# Designing a nanobody against the ribonuclease P protein

The target is the ribonuclease P protein component from Bacillota: MKQYESLKKSGDFSLVYHQGQSKANRQLVMYIRENGLGKNRLGISVSKKIGNSVVRHRLTRVIREVYRLNKEELIQGLDIVVIARGGAKGKGYEDLKGSFFHLAGLHKIVKK

The starting nanobody, numbered sequentially rather than by an antibody scheme, is: EVQLVESGGGLVQAGGSLRLSCVASGITSDLDYMAWYRQPPGNERDWVATILDDKLYYADSVKGRFTVSRDNAKNTLYLQMNSLEPEDTATYYCWDIEAFIWGQGTLVTVSS

Predicted starting complex, target first:
């Protein structure tokens, strides 16, 4: 947990959503915004529409782990919000890593 | 799968009021993460307001005049617009942050 920084304030989520850039695939939506802090912060949202709390907590844990283990591949200075969509249900680490980095690639935020 | 349909737009005199509706259909519930945008004639789409669970955020230009609410029983998001000004003339859109989908828009024209 302490190996990455979380986006915490609801107001910061609002800023990412309306001032940032966004891309989506079948599994995830990714919103990003420059934050001016020199470091990345991650927010994860899993819609109540996807399933019960067990399903949602599992998806949150897997996405968190994808980020935690691979965050050094990303450029810095971004607030990043990842939203799990219906296509993410039942997907494991490798599928969600692929989905995450597909969107990071579209955003051009993967380091050279 | 998800559709958003705005209604309630029209012609109104400056100082007047309108209430816009955004009816969601398909696999959506709660309307927990929604936004209103507007596009003035000949301009880009501007953010108006966001609802994130219980938290409401408004653009400075509409604070104190516009209010977002929702009725989950009707799958409807509302925008109450008071003290309308000619500068509020625009096509108004609702946006589902999680579903990543726009509505079709409803035109509001404010005359002096």
């Amino acid at each position: 947990m302490k190996q990455y920084e979380s986006l915490k304030k609801s107001g910061d989520f609002s800023l990412v959503y309306h001032q940032g850039q966004s891309k989506a695939n079948r599994q995830l939506v990714m919103y990003i915004r420059e934050n001016g802090l020199g470091k990345n912060r991650l927010g994860i949202s899993v819609s109540k529409k996807i399933g019960n709390s067990v399903v949602r907590h599992r998806l949150t844990r897997v996405i968190r782990e994808v980020y935690r283990l691979n965050k050094e591949e990303l450029i810095q200075g971004l607030d990043i919000v990842v939203i799990a969509r219906g296509g993410a249900k039942g997907k494991g680490y490798e599928d969600l890593k692929g989905s995450f980095f597909h969107l990071a690639g579209l955003h051009k935020i993967v380091k050279k | 799968e998800v559709q958003l349909v705005e209604s309630g737009g029209g012609l109104v005199q400056a100082g007047g009021s309108l209430r816009l509706s955004c009816v969601a259909s398909g696999i959506t519930s709660d309307l927990d993460y929604m936004a209103w945008y507007r596009q003035p004639p000949g301009n880009e789409r501007d953010w108006v307001a966001t609802i994130l669970d219980d938290k409401l955020y408004y653009a400075d230009s509409v604070k104190g005049r516009f209010t977002v609410s929702r009725d989950n029983a009707k799958n409807t998001l509302y925008l109450q617009m008071n003290s309308l000004e000619p500068e509020d003339t625009a096509t108004y859109y609702c946006w589902d942050i999680e579903a990543f989908i726009w509505g079709q828009g409803t035109l509001v024209t404010v005359s002096s």

Every structure and outcome here is a computer prediction, and none has been checked by experiment.

## CDR3 and the neighbouring loops

Do T28L, S29D and I97F together make this binder stickier to the target?

Result: No, it is predicted to be much less sticky. In the starting nanobody, Ile97 of CDR3 rests against target Tyr17 and Tyr31, while Thr28 and Ser29 of CDR1 only graze target Lys49. Phenylalanine may crowd the tyrosines, but this design has no reliable pose to show it. The starting nanobody remains the parent sequence, the best so far and the basis for the next design.

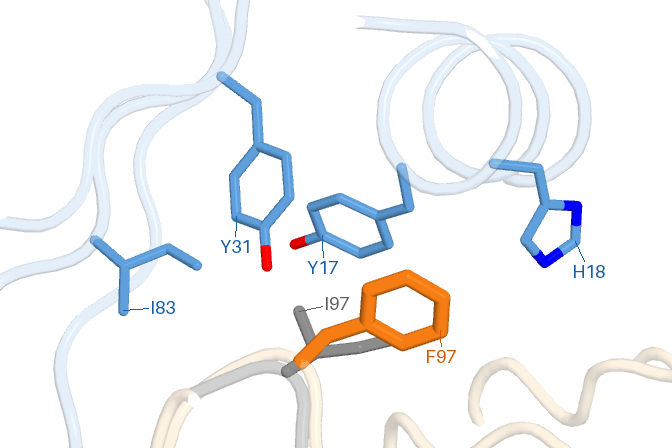
I97F beside target Tyr17 and Tyr31, with the old side chain gray, the new one orange and target residues blue. Dashes in these pictures mark polar contacts in a single prediction; the text follows the consensus of the predictions, so the two can differ.

Is binding impaired by Y57V, D96T and I97R?

Result: Yes, predicted binding is severely impaired. Binder Tyr57 in CDR2 hydrogen-bonds to target Ser10 and the Gly11 backbone, which a valine side chain cannot do. Binder Asp96 only brushes target Lys49, and Arg97 brings charge to a hydrophobic contact. With no dependable model of the new complex, the cause stays open.

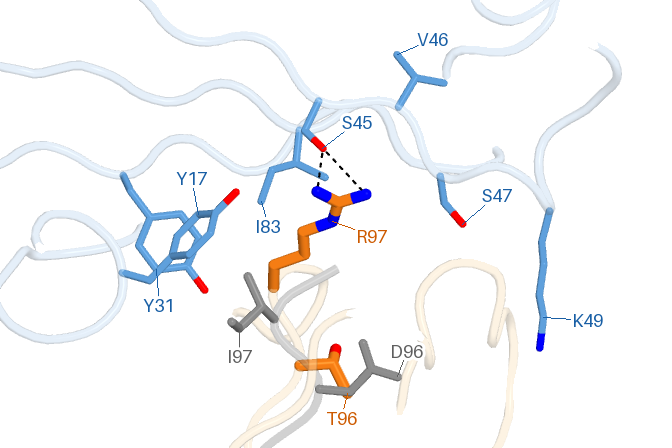
I97R and D96T near target Tyr17, Tyr31 and Lys49.

Gain, loss or no change from Y57R?

Result: A predicted loss. Binder Arg57 still hydrogen-bonds to target Ser10, but the packing against Ser14 and the bond to the Gly11 backbone disappear. A flexible, positive side chain may suit this target helix less well than the ring does.

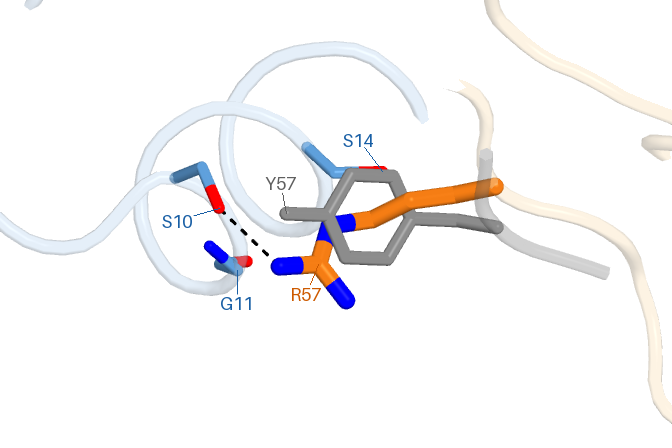
Y57R beside target Ser10, Gly11 and Ser14.

Could you tell me whether Y33F with A99R improves affinity?

Result: No, predicted affinity drops sharply. In the parent sequence, Tyr33 lightly touches target Ser45, and the Ala99 backbone hydrogen-bonds to target Arg85. Placing one arginine near another could cause repulsion, but no trustworthy pose emerges, and the missing tyrosine hydroxyl may matter too.

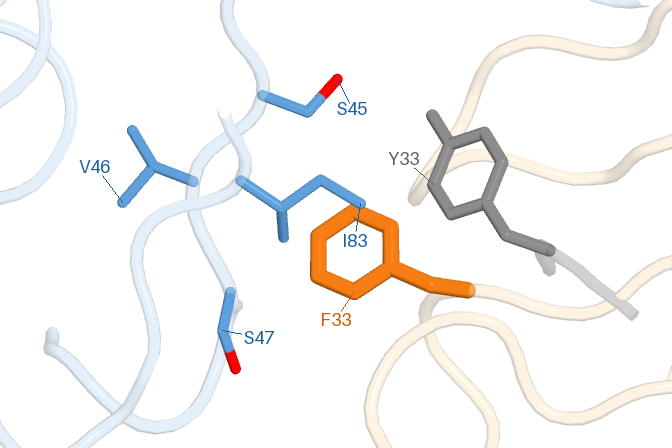
Y33F near target Ser45, Val46, Ser47 and Ile83.

Do Y57H, E98L and F100Y make the binder stickier?

Result: No, it is modelled as less sticky. Binder His57 hydrogen-bonds to target Ser10, and binder Tyr100 to target Ser22. However, position 100 loses its packing on target Ser22 and Lys23, position 98 trades packing on target Ser47 and Ile83 for a backbone bond to Arg85, and binder Ile97 loses its bond to target Tyr31. The new hydrogen bonds apparently do not repay these losses.

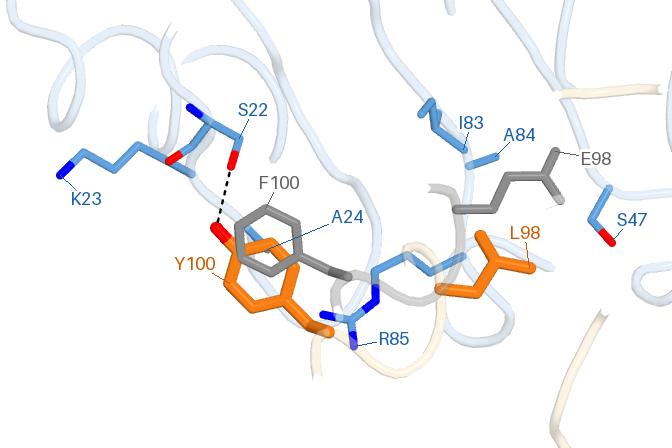
F100Y and E98L with target Ser22, Lys23, Ile83 and Arg85.

Is binding impaired by E98S?

Result: Yes, the prediction is that it is impaired. Binder Glu98 lies against target Ser47 and Ile83, whereas serine only skims Val29, Ile83 and Arg85. Serine is probably too short to cover this surface, and the starting nanobody is still the parent sequence.

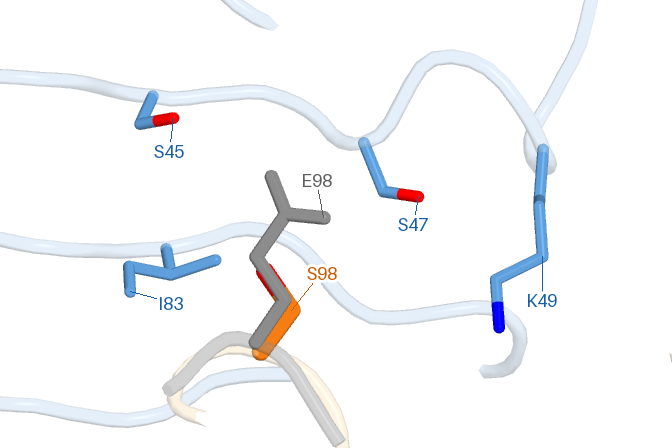
E98S near target Ser47, Lys49 and Ile83.

## Around target Tyr17, Tyr31 and Ser45

Gain, loss or no change from L52A?

Result: A predicted gain. Leu52 in the binder's CDR2 contacts Phe13, Ser14 and Tyr17 on the target helix, and alanine keeps only Tyr17. Elsewhere, binder Tyr33 gains packing on target Ser45 and a hydrogen bond to the Val46 backbone. The smaller residue may let the loops settle better, even though binder Asp32 exchanges its salt bridge with target Lys48 for packing and binder Tyr57 loses hydrogen bonds. L52A joins the parent sequence.

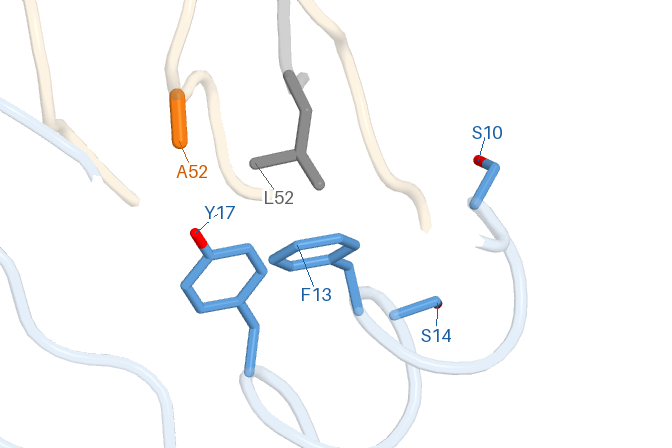
L52A facing target Phe13, Ser14 and Tyr17.

Would you say that I97L improves affinity?

Result: No, computed affinity drops. In the current parent sequence, Ile97 touches only target Tyr31; leucine adds target Tyr17 and a backbone hydrogen bond to Tyr31. The cost may lie elsewhere, since binder Asp32, Thr50 and Glu98 lose contacts with target Lys48, Tyr17 and Ser47, respectively.

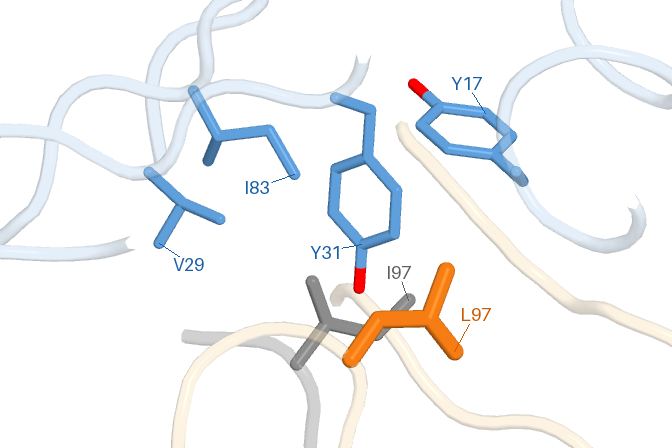
I97L among target Tyr17, Val29, Tyr31 and Ile83.

Does D53N make the binder stickier?

Result: No, it is expected to be far less sticky. Binder Asp53 hydrogen-bonds to Ser45 on a target strand, while asparagine instead leans on target Lys48. Binder Ala99 also loses its backbone bond to target Arg85. These losses may contribute, though they do not clearly explain so large a drop.

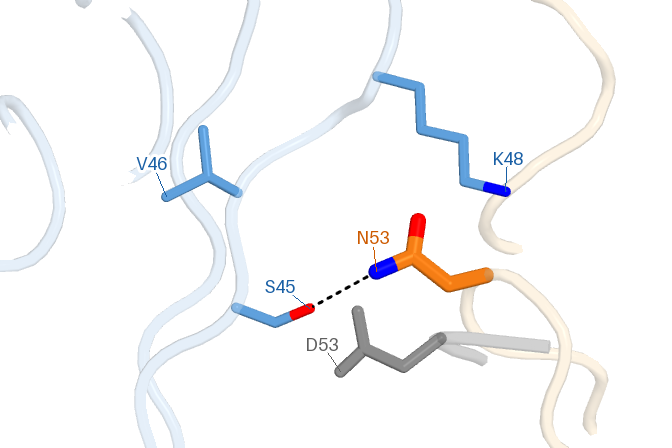
D53N near target Ser45, Val46 and Lys48.

Is binding impaired by I97L together with A99N?

Result: Not at all; predicted binding is enhanced. Binder Leu97 again contacts target Tyr17 and Tyr31, and Asn99 hydrogen-bonds to the target's loop residue Arg85, which alanine could bond only through its backbone. Because I97L alone does worse on the same parent sequence, A99N makes the difference here, plausibly because its amide can accept a bond from arginine. Both replacements are carried forward.

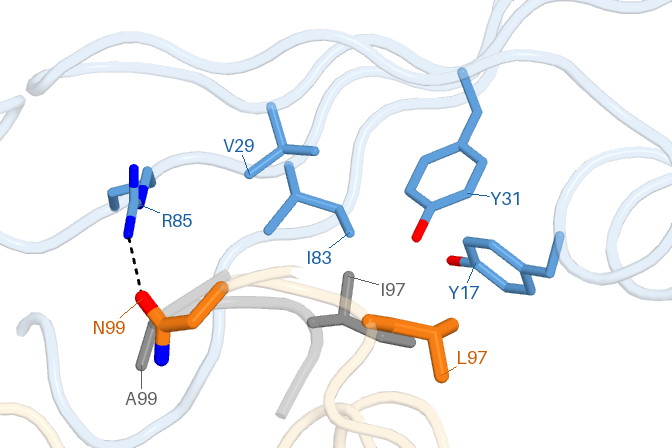
I97L and A99N with target Tyr17, Tyr31 and Arg85.

Gain, loss or no change from T50S, Y57W and L97I?

Result: A large predicted loss. Binder Ser50 gives up threonine's faint contact with target Tyr17, and Ile97 no longer reaches that ring either. Binder Trp57 keeps tyrosine's packing along the helix and adds hydrogen bonds to target Ser10. Reduced cover of Tyr17 may matter, but the replacements cannot be judged separately.

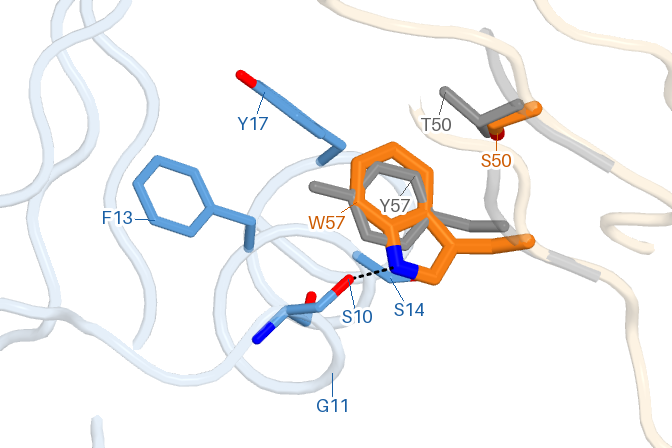
Y57W and T50S beside target Ser10, Phe13, Ser14 and Tyr17.

## The target strands and the Lys48 region

Could you tell me whether F100L improves affinity?

Result: No, predicted affinity is steady. Binder Leu100 covers target Ser22, Lys23 and Ala24 as phenylalanine does, but misses Val29. This strand seems not to require an aromatic partner. The parent sequence keeps Phe100.

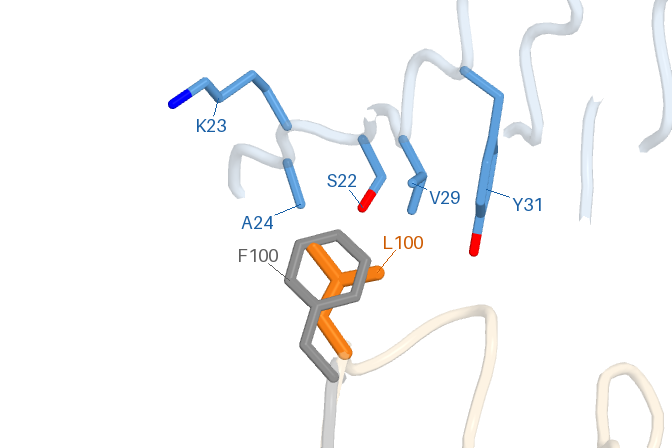
F100L against target Ser22, Lys23, Ala24 and Val29.

Do Y33H, D53L and F100L make the binder stickier?

Result: Yes, it is predicted to be stickier. Binder His33 keeps tyrosine's hydrogen bond to target Ser45 and its packing on Ser45 and Ile83, but releases Ser47. Binder Asp53, which by now contacts target Ser47 and forms a salt bridge with Lys48, gives way to a leucine lying against that lysine. Binder Leu100 again covers target Ser22 to Ala24. Since F100L alone is neutral, the gain probably involves Y33H, D53L or both. All three enter the parent sequence.

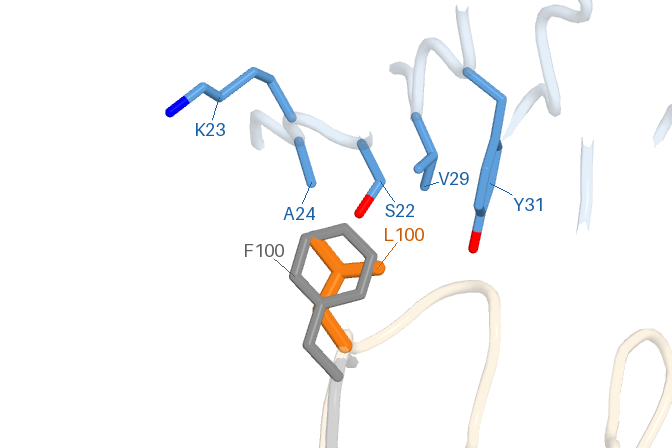
F100L with target Ser22, Lys23, Ala24 and Tyr31.

Is binding impaired by D32T, L97P and L100R?

Result: Yes, modelled binding is badly impaired. In the parent sequence, Asp32 hydrogen-bonds to target Ser47 and the Lys48 backbone, and the Leu97 backbone bonds to target Tyr31. Proline could distort that binder backbone, and Arg100 could sit poorly near target Lys23, but the design yields no convincing pose to test either idea.

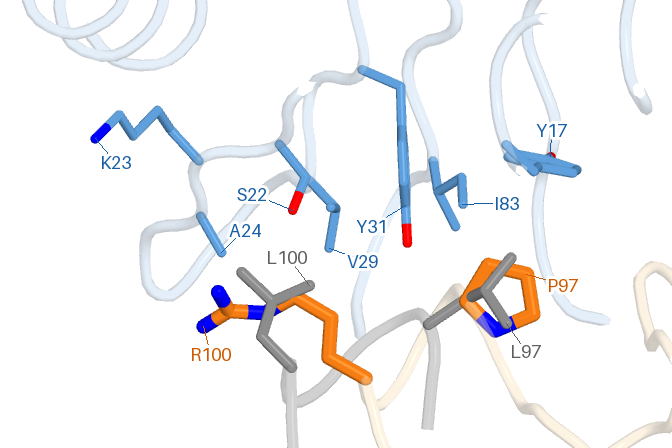
L97P and L100R near target Tyr17, Lys23 and Tyr31.

Gain, loss or no change from D32S, E98I and L100F?

Result: A large computed loss. Binder Ser32 lacks aspartate's hydrogen bonds and scarcely reaches target Ser47. Binder Ile98 rests on target Ile83 and Arg85 but forfeits glutamate's salt bridge to Lys49 and backbone bond to Arg85. Binder Phe100 regains target Val29. As leucine and phenylalanine perform alike earlier, the lost polar contacts are the likelier cause.

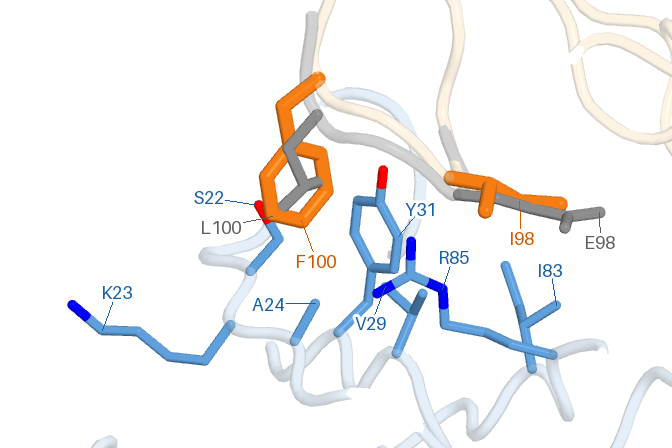
L100F and E98I with target Ala24, Val29, Ile83 and Arg85.

Would you expect T28V, T50R and E98D to improve affinity?

Result: No, predicted affinity falls steeply. Binder position 28 remains marginal to the interface. Binder Arg50 reaches target Ser14 and Tyr17, while binder Tyr57 and Ala52 lose their respective contacts with them. The shorter binder Asp98 bonds to target Ser47 but loses Lys49 and Ile83. Crowding at the helix and reduced reach in CDR3 are both plausible causes.

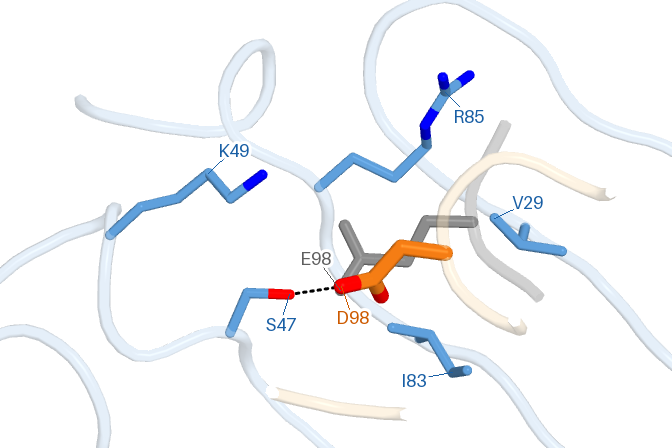
E98D near target Ser47, Lys49, Ile83 and Arg85.

Does L100Q make the binder stickier?

Result: No, it is predicted to be less sticky. Binder Gln100 hydrogen-bonds to target Ser22 and Tyr31 but gives up leucine's packing along Ser22, Lys23 and Ala24. This suggests that nonpolar cover of the strand is worth more than added hydrogen bonds.

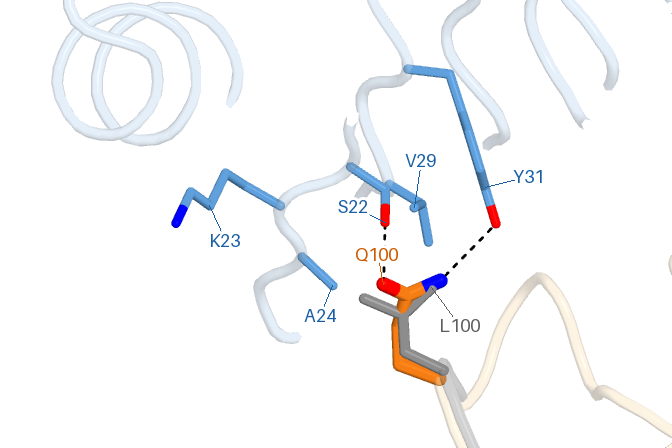
L100Q beside target Ser22, Lys23, Ala24 and Tyr31.

## Near target Ser14 and Lys49

Is binding impaired by Y57D?

Result: No, predicted binding is preserved. Binder Tyr57 now rests only on target Ser10 and Ser14. Aspartate keeps the Ser14 contact and adds a hydrogen bond to it, while binder Lys55 takes up target Ser10, perhaps compensating for the missing ring. The parent sequence keeps Tyr57.

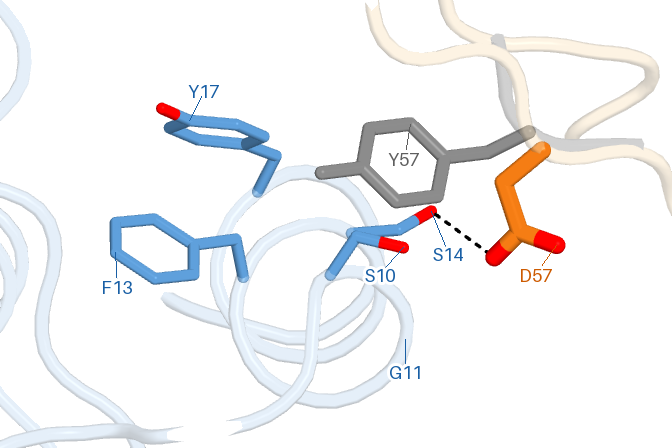
Y57D near target Ser10, Ser14 and Tyr17.

Gain, loss or no change from S29A?

Result: Essentially no change is predicted. Binder Ser29 only grazes target Lys49, and alanine makes no lasting contact, so little seems to be at stake. The replacement is not kept.

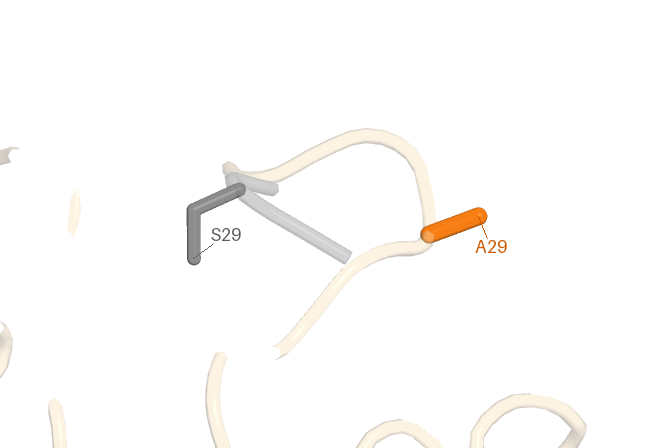
S29A, with the old binder laid onto the new pose and no target residue close enough to draw.

## The whole interface

The best design carries Y33H, L52A, D53L, I97L, A99N and F100L, and is predicted to bind far better than the starting nanobody, with a confidently modelled interface.

Its sequence is: EVQLVESGGGLVQAGGSLRLSCVASGITSDLDHMAWYRQPPGNERDWVATIALDKLYYADSVKGRFTVSRDNAKNTLYLQMNSLEPEDTATYYCWDLENLIWGQGTLVTVSS

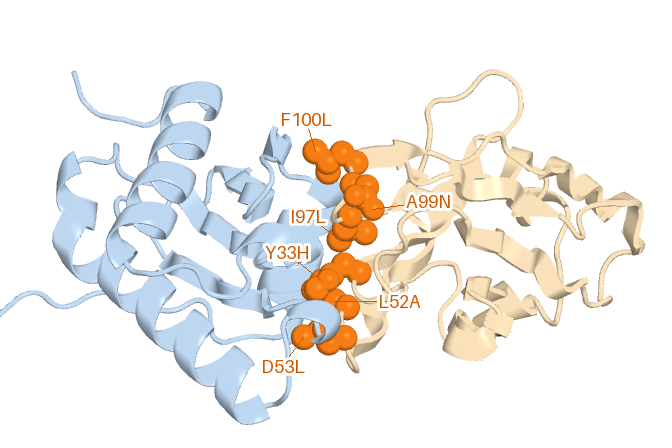
The final complex, with the target pale blue, the binder pale orange and side chains that differ from the start as orange spheres.

In the binder's CDR3, the predictions favor hydrophobic residues flanking a polar pair. Leu97 lies against target Tyr17 and Tyr31, although it appears in an improved design only alongside Asn99, which bonds to target Arg85. Binder Glu98 has the length and charge to reach target Ile83 and Lys49. Binder position 100 suits leucine or phenylalanine over target Ser22 to Ala24.

In CDR1 and CDR2, they favor hydrogen-bonding residues, Asp32 and His33, opposite target Ser47 and Ser45, and a small Ala52 against target Tyr17. Binder Leu53 fits against target Lys48, though it is tested only together with His33. Framework Trp47 rests on target His18 in both the starting and final complexes. In the final background, binder position 57 accepts tyrosine or aspartate, and position 29 serine or alanine.

On the backgrounds tried, the predictions disfavor serine at binder position 98, glutamine at 100, asparagine at 53 and arginine at 57. Every design that replaces Asp32 or Glu98, or adds an arginine, fares worse, although most of these carry other replacements too.